# Substitutions in a nanobody designed against lectin BRA-3

The target is lectin BRA-3 from Amphibalanus amphitrite.

Target sequence: MTPSLRALLVTLSLAVSVSSESCPSGWVAFRDSCYYRSTYTIEWETANEICAAIQPAARQPSVHDLVTDAFIAETLLGGDRAWLGLSRVDGVWSWSDGSADDWHYWYCDQPGATGDACVITNYAGTGKWATYRCDDPHYFVCQVHAANVTATAV

Starting nanobody, numbered sequentially along the chain: EVQLVESGGGLVQAGDSLRLSCTASGRTDNISLTAWFRQAPGKEREFVSVIVWSDLSTDYADSVRGRFSISADSAKNTVYLQMNSLKPEDTAVYYCAVHLKRSGGLRRLTESNFHWGQGTQVTVSS

The two are predicted to dock like this:
């Protein structure tokens, strides 16, 4: 069996990840961040707030390149649909962590044309994005920069 | 306004069990989830467990998975945390918290919609 190009890209990126900071138990290190995936579904707003309740600097994730997209969609989520930190309010796109709106990976015919919306990844199992109603329940992901993890003594 | 009262804490020995309760009163009709957190002396607050009201799904921190279980009694507006096989490292103040759904959606993200109880002390002696 030949691994997919996305799986190969994620494997290579994991080999170059910096691991100088610890991630909380149950979180997965990738590049300079730690990621948590939920085992339950919830609305987008609640997901964003539970991330911050678990780790104060955590937010739903931002995605700015194909390698990070592949990590989240394939490695972390295993193809499950989940919220990203992207939302549209009054026609304005923003990431929960305040990072630049500089890269997208929309499924064909996406995003939806009008209205406030939230964004899932893995639409149709593809690692690509679609707009959904923000009050729909989906799995979610939290991201925190490894340097900003609140330490818990073990 | 929602108000939360935790109870059931105490002093126990390693290996013992305790059951914590979190009872909500006041405005409870928009609660989306109830979660338990704990804070040990000199440490930051950490997540323990959650129950989601819409489908009663649950999750746990890895440190407690298999030992703790969360459940709900909607008739009493009460969530329980059953804590089995307690260890000294479980010593902490345990807080329940609820998240309230916003009626205005994303336009009202100026404040956290988590509401916290006062906490109940759990002490596990070795």
């Amino acid at each position: 069996m030949t691994p997919s190009l996305r799986a190969l890209l994620v494997t290579l990126s994991l080999a170059v990840s910096v691991s100088s900071e610890s991630c909380p138990s149950g979180w997965v290190a990738f590049r300079d961040s730690c990621y948590y995936r939920s085992t339950y579904t919830i609305e987008w707003e609640t997901a964003n707030e539970i991330c911050a309740a678990i780790q104060p600097a955590a937010r739903q994730p931002s995605v700015h390149d194909l390698v990070t997209d592949a990590f989240i969609a394939e490695t972390l989520l295993g193809g499950d649909r989940a919220w990203l930190g992207l939302s549209r309010v009054d026609g304005v796109w923003s990431w929960s962590d305040g990072s630049a709106d500089d890269w997208h990976y929309w499924y064909c015919d996406q995003p939806g044309a009008t209205g406030d919306a939230c964004v899932i990844t893995n639409y149709a199992g593809t690692g690509k994005w679609a707009t959904y109603r923000c009050d729909d329940p989906h799995y979610f992901v939290c991201q925190v920069h490894a340097a900003n993890v609140t330490a818990t003594a073990v | 306004e929602v108000q939360l009262v935790e109870s059931g804490g105490g002093l126990v020995q390693a290996g013992d069990s305790l059951r914590l309760s979190c009872t909500a009163s006041g405005r409870t009709d928009n609660i989306s989830l109830t979660a338990w957190f704990r804070q040990a002396p000199g440490k930051e607050r950490e997540f323990v467990s959650v129950i989601v009201w819409s489908d009663l799904s649950t999750d746990y921190a890895d440190s407690v998975r298999g030992r703790f279980s969360i459940s709900a009694d909607s008739a009493k507006n009460t969530v329980y945390l059953q804590m089995n096989s307690l260890k000294p490292e479980d010593t902490a103040v345990y807080y329940c918290a609820v998240h309230l759904k916003r009626s205005g959606g994303l336009r009202r993200l100026t404040e956290s919609n988590f509401h916290w109880g006062q906490g109940t002390q759990v002490t596990v002696s070795s």

Every structure and every effect on binding here comes from computation, not experiment.

## Round 1: S to G at position 32, E to Y at position 111

This pair of substitutions likely binds worse than the starting design, which stays the running best.

In the starting binder, S32 in CDR1 only grazes target T46, and E111 in CDR3 only grazes target E49. The variant cannot be placed reliably on the target, and such faint contacts don't explain why. Glycine may loosen CDR1, but either change could be responsible.

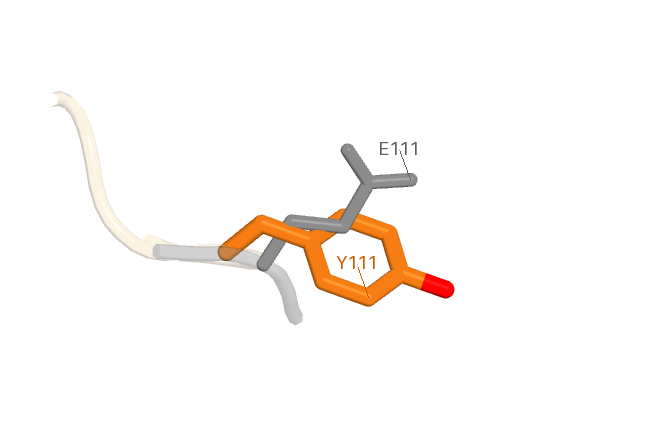
E to Y at position 111, with the old side chain gray and the new one orange; target residues, blue in other close-ups, are too distant to appear. In every panel, a dashed line is a polar contact in that particular model; a bond that most other predictions lack is treated as absent in the text.

## Round 2: S to R at position 54

With this substitution, predicted binding goes up sharply, and the variant becomes the running best.

Binder S54, in CDR2, has no consistent contact with the target. Arginine reaches far enough to hydrogen-bond to both the backbone and side chain of target T41, and it rests against target P137. The binder's framework E44 also picks up target A151. The gain probably comes from a long hydrogen-bond donor spanning a gap that serine cannot.

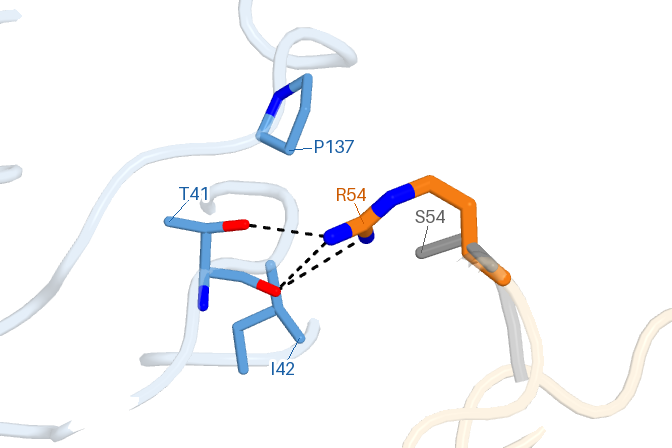
S to R at position 54, with target T41, I42 and P137.

## Round 3: V to I at position 52

According to the prediction, this variant binds far worse than the running best, so V52 stays.

Valine and isoleucine at this CDR2 position both sit against target Y40 and I42. The visible difference is elsewhere: binder L33 loses its packing against target T46. My reading is that the site is already snug, and one more carbon nudges the neighbouring CDR1 away.

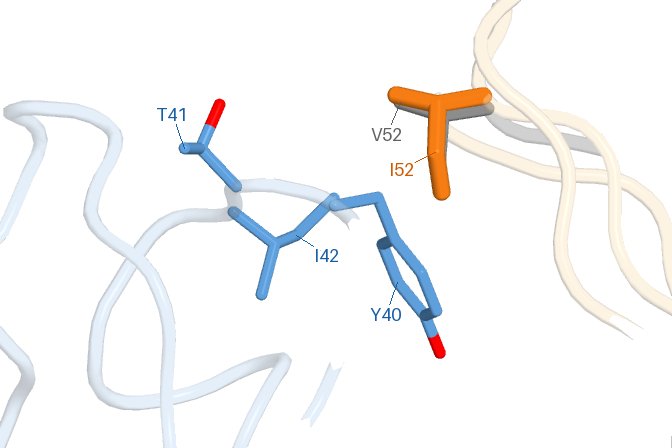
V to I at position 52, with target Y40, T41 and I42.

## Round 4: R to G at position 54, D to N at position 59

Predicted affinity drops steeply, and neither CDR2 substitution is kept.

Glycine gives up all of binder R54's contacts. Binder D59 hydrogen-bonds to target Y36 and T39 and leans on Y40, whereas N59 bonds to target T41 instead. The binder shifts, and its E44, R45 and V50 lose contacts with target A151, A53 and Y40, respectively. Two anchors change at once, so the cost can't be divided between them.

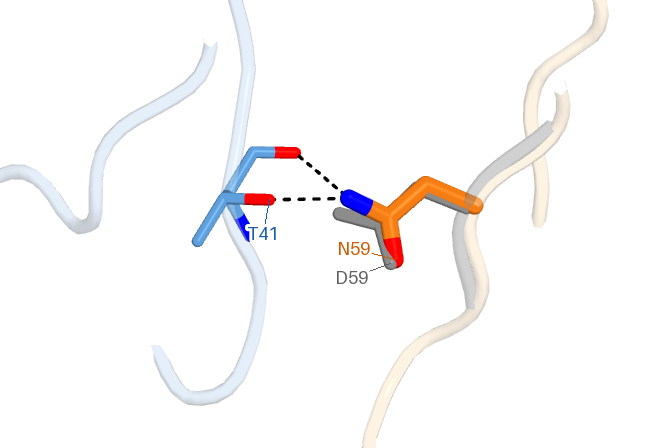
D to N at position 59 beside target T41, with the old binder laid onto the new pose.

## Round 5: V to D at position 52, S to T at position 57

These substitutions greatly loosen the binder's modelled grip, and both are discarded.

No dependable binding arrangement emerges for the variant. In the running best, V52 lies against target Y40 and I42, while its CDR2 neighbour S57 only brushes Y40. Burying a carboxylate against those hydrophobic side chains should be costly, which makes aspartate the likelier culprit, although it isn't tested alone.

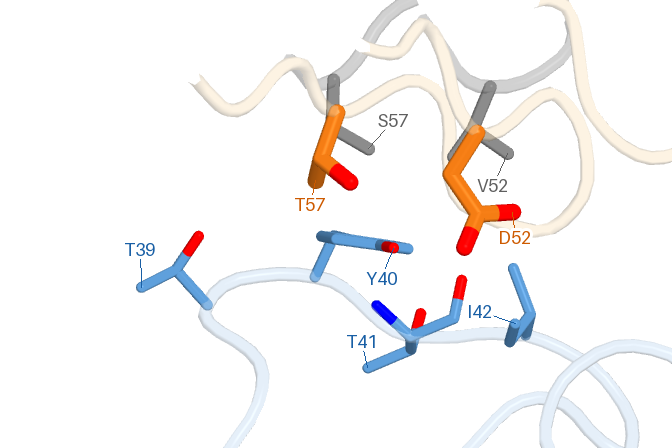
V to D at position 52 and S to T at position 57, laid onto the earlier pose, with target T39, Y40, T41 and I42.

## Round 6: I to R at position 31, R to S at position 54

The variant shows much weaker predicted binding, leaving the running best unchanged.

Binder position 31, in CDR1, has no lasting target contact as either isoleucine or arginine. Serine at 54 undoes round 2, removing the bonds to target T41, the packing against P137 and binder E44's contact with A151. That reversal probably accounts for the loss. The net charge is unchanged, so where the arginine sits appears to matter.

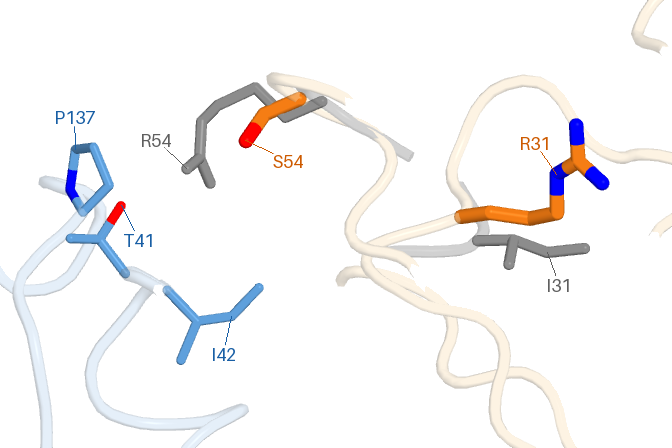
R to S at position 54 and I to R at position 31, with target T41, I42 and P137.

## Round 7: L to G at position 56, S to R at position 103

The computed interface is better than that of the running best, and both substitutions carry forward.

Neither position 56 in CDR2 nor 103 in CDR3 steadily touches the target, before or after. Elsewhere, binder S32 gains a hydrogen bond to target T46, and binder E44 loses target A151. The contacts give no direct explanation. Glycine might ease the CDR2 turn, or arginine might complement the acidic surface facing CDR3.

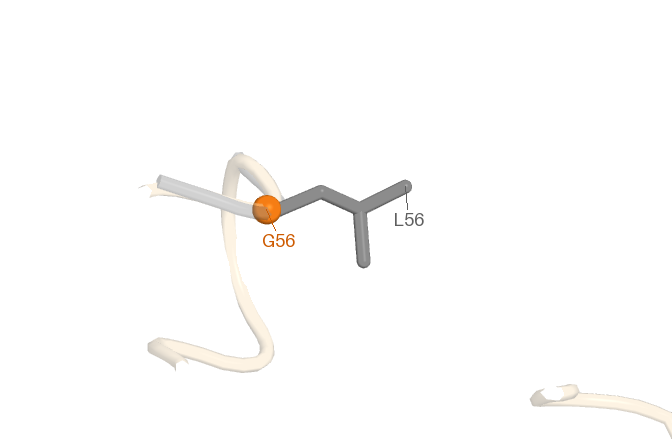
L to G at position 56, with no target residue near enough to draw.

## Round 8: D to L at position 59, L to M at position 109

Apply these two, and binding is expected to fall a long way, so neither is retained.

The variant has no trustworthy placement. Leucine at 59 could in principle still pack against target Y40, but it cannot make aspartate's hydrogen bonds to Y36 and T39. That fits round 4, where those bonds also disappear. Methionine may add to the cost by disturbing the CDR3 contact between binder L109 and target W44.

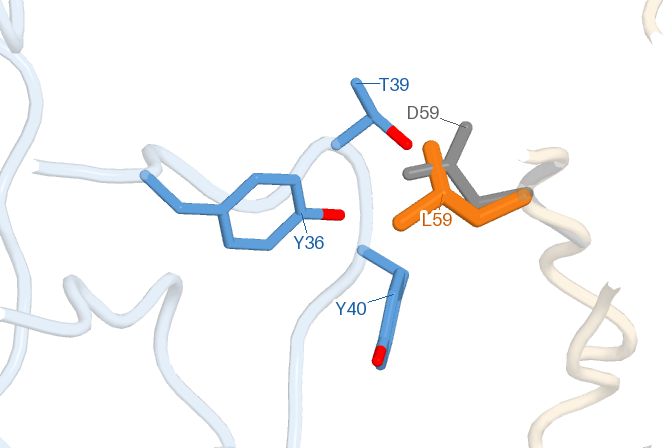
D to L at position 59, laid onto the earlier pose, with target Y36, T39 and Y40.

## Round 9: S to I at position 32, D to T at position 55

The prediction puts this variant far below the running best, and it is set aside.

Binder S32 packs against and hydrogen-bonds to target T46. Isoleucine has no hydroxyl and only skims target I42 and T46. In CDR2, threonine loses D55's faint contact with target T41. Binder L33 also comes off T46, and R54 loses both bonds to T41, suggesting that these substitutions unsettle their neighbours too.

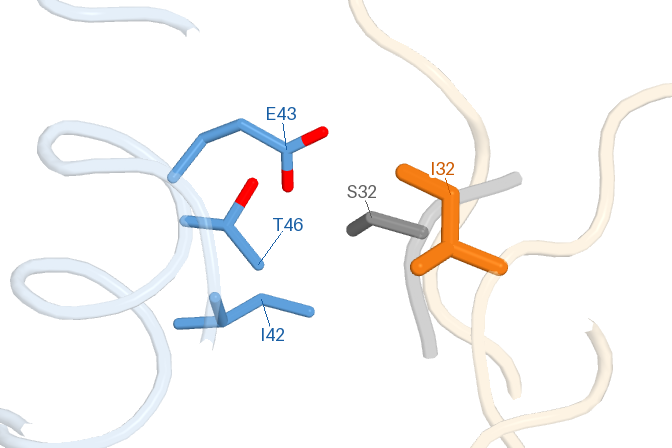
S to I at position 32, with target I42, E43 and T46.

## Round 10: L to A at position 109, E to R at position 111

Predicted affinity goes up, making this variant the running best.

Alanine surrenders binder L109's contact with target W44, and position 111 still only grazes target E49. Binder L33 gains packing against target I42. Swapping a negative charge for a positive one near target E49 plausibly helps even without a salt bridge, but neither CDR3 substitution is isolated.

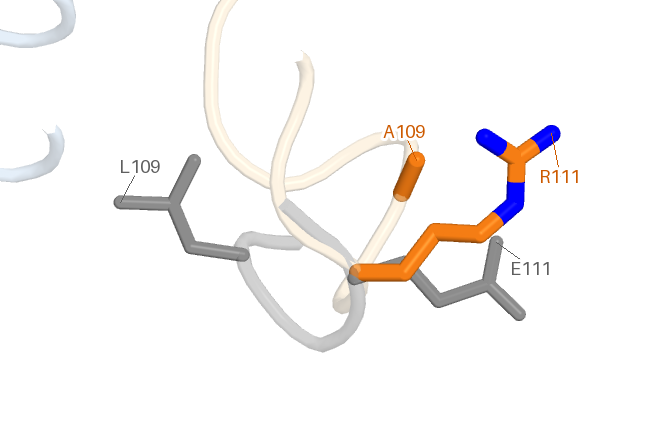
L to A at position 109 and E to R at position 111, with the old binder laid onto the new pose and no target residue in drawing range.

## Round 11: N to V at position 113

The binder's predicted hold becomes much looser, so N113 stays.

Binder N113, in CDR3, hydrogen-bonds to target E49 through its backbone, while valine hardly reaches E49. Valine has the same backbone groups, so the loop's shape probably changes. Binder S32 and L33 lose contacts with target T46, and V52 with I42. New contacts from binder D62 to target S25 and G26, and from binder R107 to target D90, don't compensate.

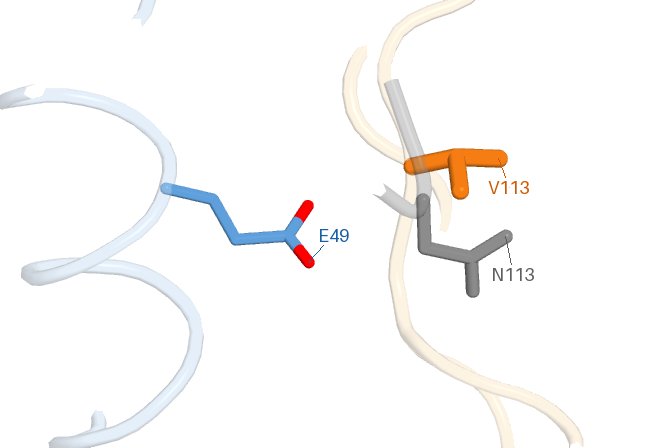
N to V at position 113, with target E49.

## Round 12: S to D at position 112, N to S at position 113

This variant shows reduced binding in the model and is not carried forward.

Both CDR3 positions lose their hydrogen bonds to target E49, which may repel the new aspartate. Binder R107 gains salt bridges to target D90 and D116, but S32 loses its bond to T46, and L33 leaves I42 and T46. The backbone bond disappears with small, polar serine as it does with valine, so bulk alone is an unlikely explanation.

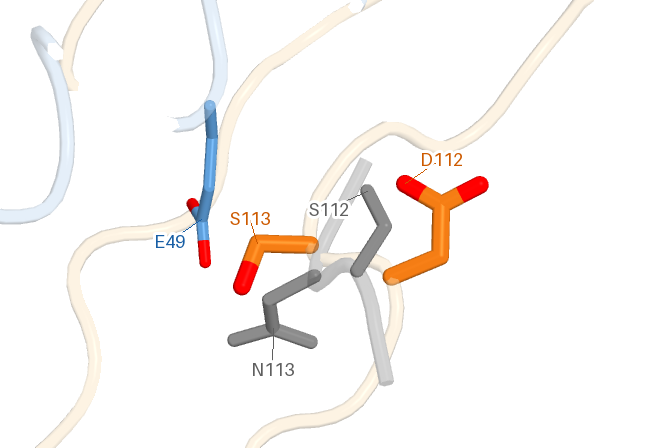
N to S at position 113 and S to D at position 112, with target E49.

## Round 13: S to I at position 57, F to Y at position 114

The computed interface is far worse than that of the running best, and both substitutions are dropped.

Binder F114, in CDR3, lies against target E49, I50 and A53, while S57 is marginal at target Y40. Tyrosine's hydroxyl may fit poorly against that helix, or isoleucine may crowd Y40. Without a reliable structure for the variant, both remain guesses.

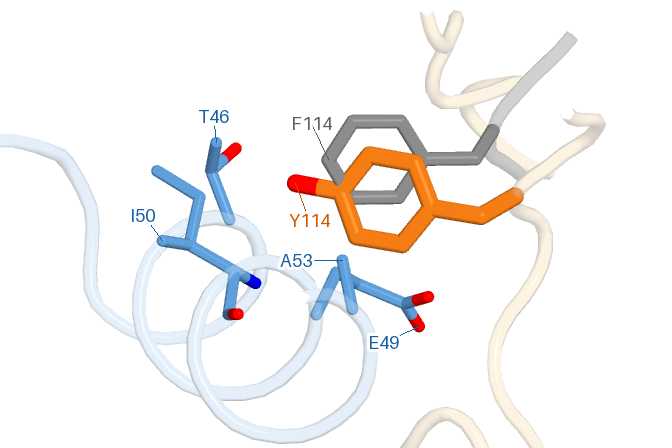
F to Y at position 114, with target T46, E49, I50 and A53.

## Round 14: L to S at position 33, R to S at position 102

With these two serines, expected binding falls sharply, and the running best stands.

Binder L33 in CDR1 covers target I42 and T46. Binder R102 in CDR3 lies along target E45 and forms salt bridges with E45 and E49. Serine offers neither hydrophobic bulk nor charge, and either loss could explain why the variant finds no convincing position on the target.

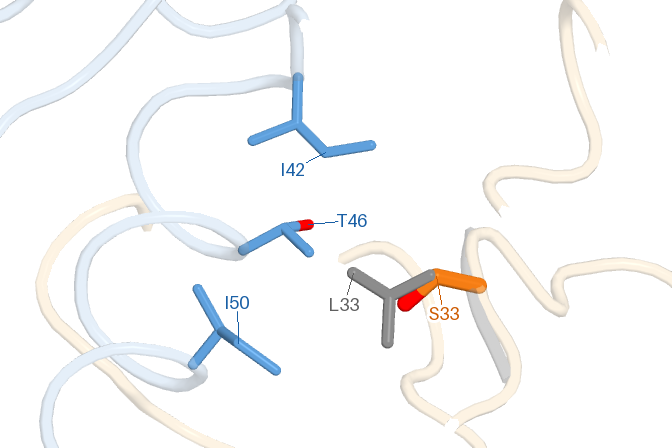
L to S at position 33, laid onto the earlier pose, with target I42, T46 and I50.

## Round 15: H to E at position 99, R to Y at position 102

This variant is predicted to bind far worse than the running best, so neither substitution is kept.

Binder H99, in CDR3, packs against and hydrogen-bonds to target T46 and E49. Glutamate would bring a negative charge beside E49 just as tyrosine removes R102's salt bridges. The variant's placement is uncertain, so this charge mismatch is an inference from the old contacts.

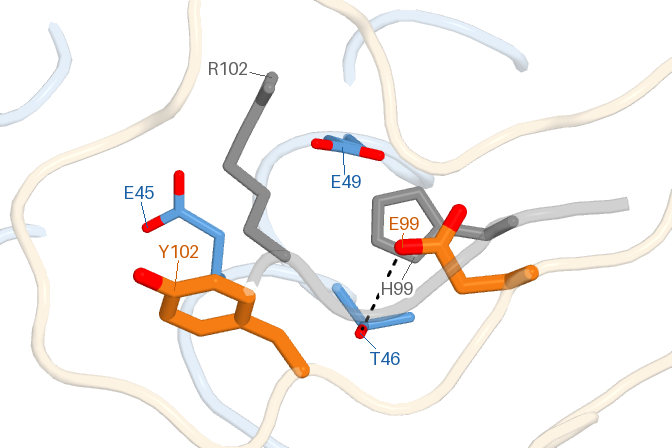
H to E at position 99 and R to Y at position 102, with target E45, T46 and E49.

## The final design

The overall best is the round 10 design, predicted to bind far better than the start, with a confidently modelled interface. It carries S to R at position 54, L to G at 56, S to R at 103, L to A at 109 and E to R at 111.

Final sequence: EVQLVESGGGLVQAGDSLRLSCTASGRTDNISLTAWFRQAPGKEREFVSVIVWRDGSTDYADSVRGRFSISADSAKNTVYLQMNSLKPEDTAVYYCAVHLKRRGGLRRATRSNFHWGQGTQVTVSS

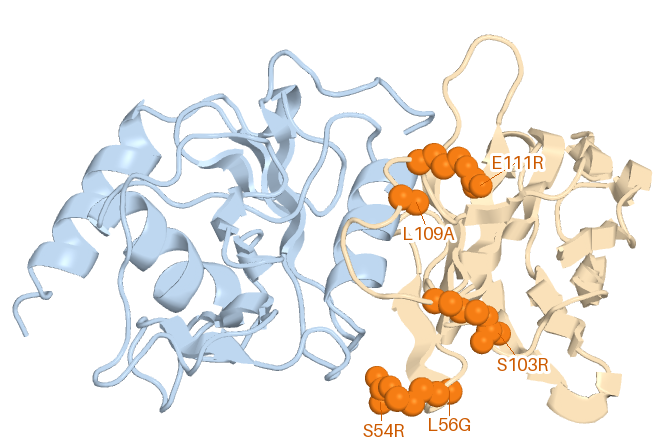
The final complex, with the target pale blue, the binder pale orange and side chains that differ from the start as orange spheres.

## What this target wants from a binder

Around target Y36 to I42, the predictions favor a long hydrogen-bond donor at binder position 54, aspartate at 59 and compact, hydrophobic valine at 52. Arginine at 54 is the only gain traced to a single substitution.

Along the target's acidic helix, they favor keeping binder H99, R102, S112 and N113 around target E49, with small, polar S32 and hydrophobic L33 at target T46 and aromatic F114 at I50 and A53. Most of that evidence comes from paired substitutions. Binder L106 and framework F37, F47 and V50 add hydrophobic packing but are untested.

Extra positive charge in CDR3 accompanies both paired improvements, though its role is unproven. The predictions argue against acidic residues near target E49, extra bulk or charge at binder position 52, and trading the central contacts at target T46 and E49 for peripheral salt bridges.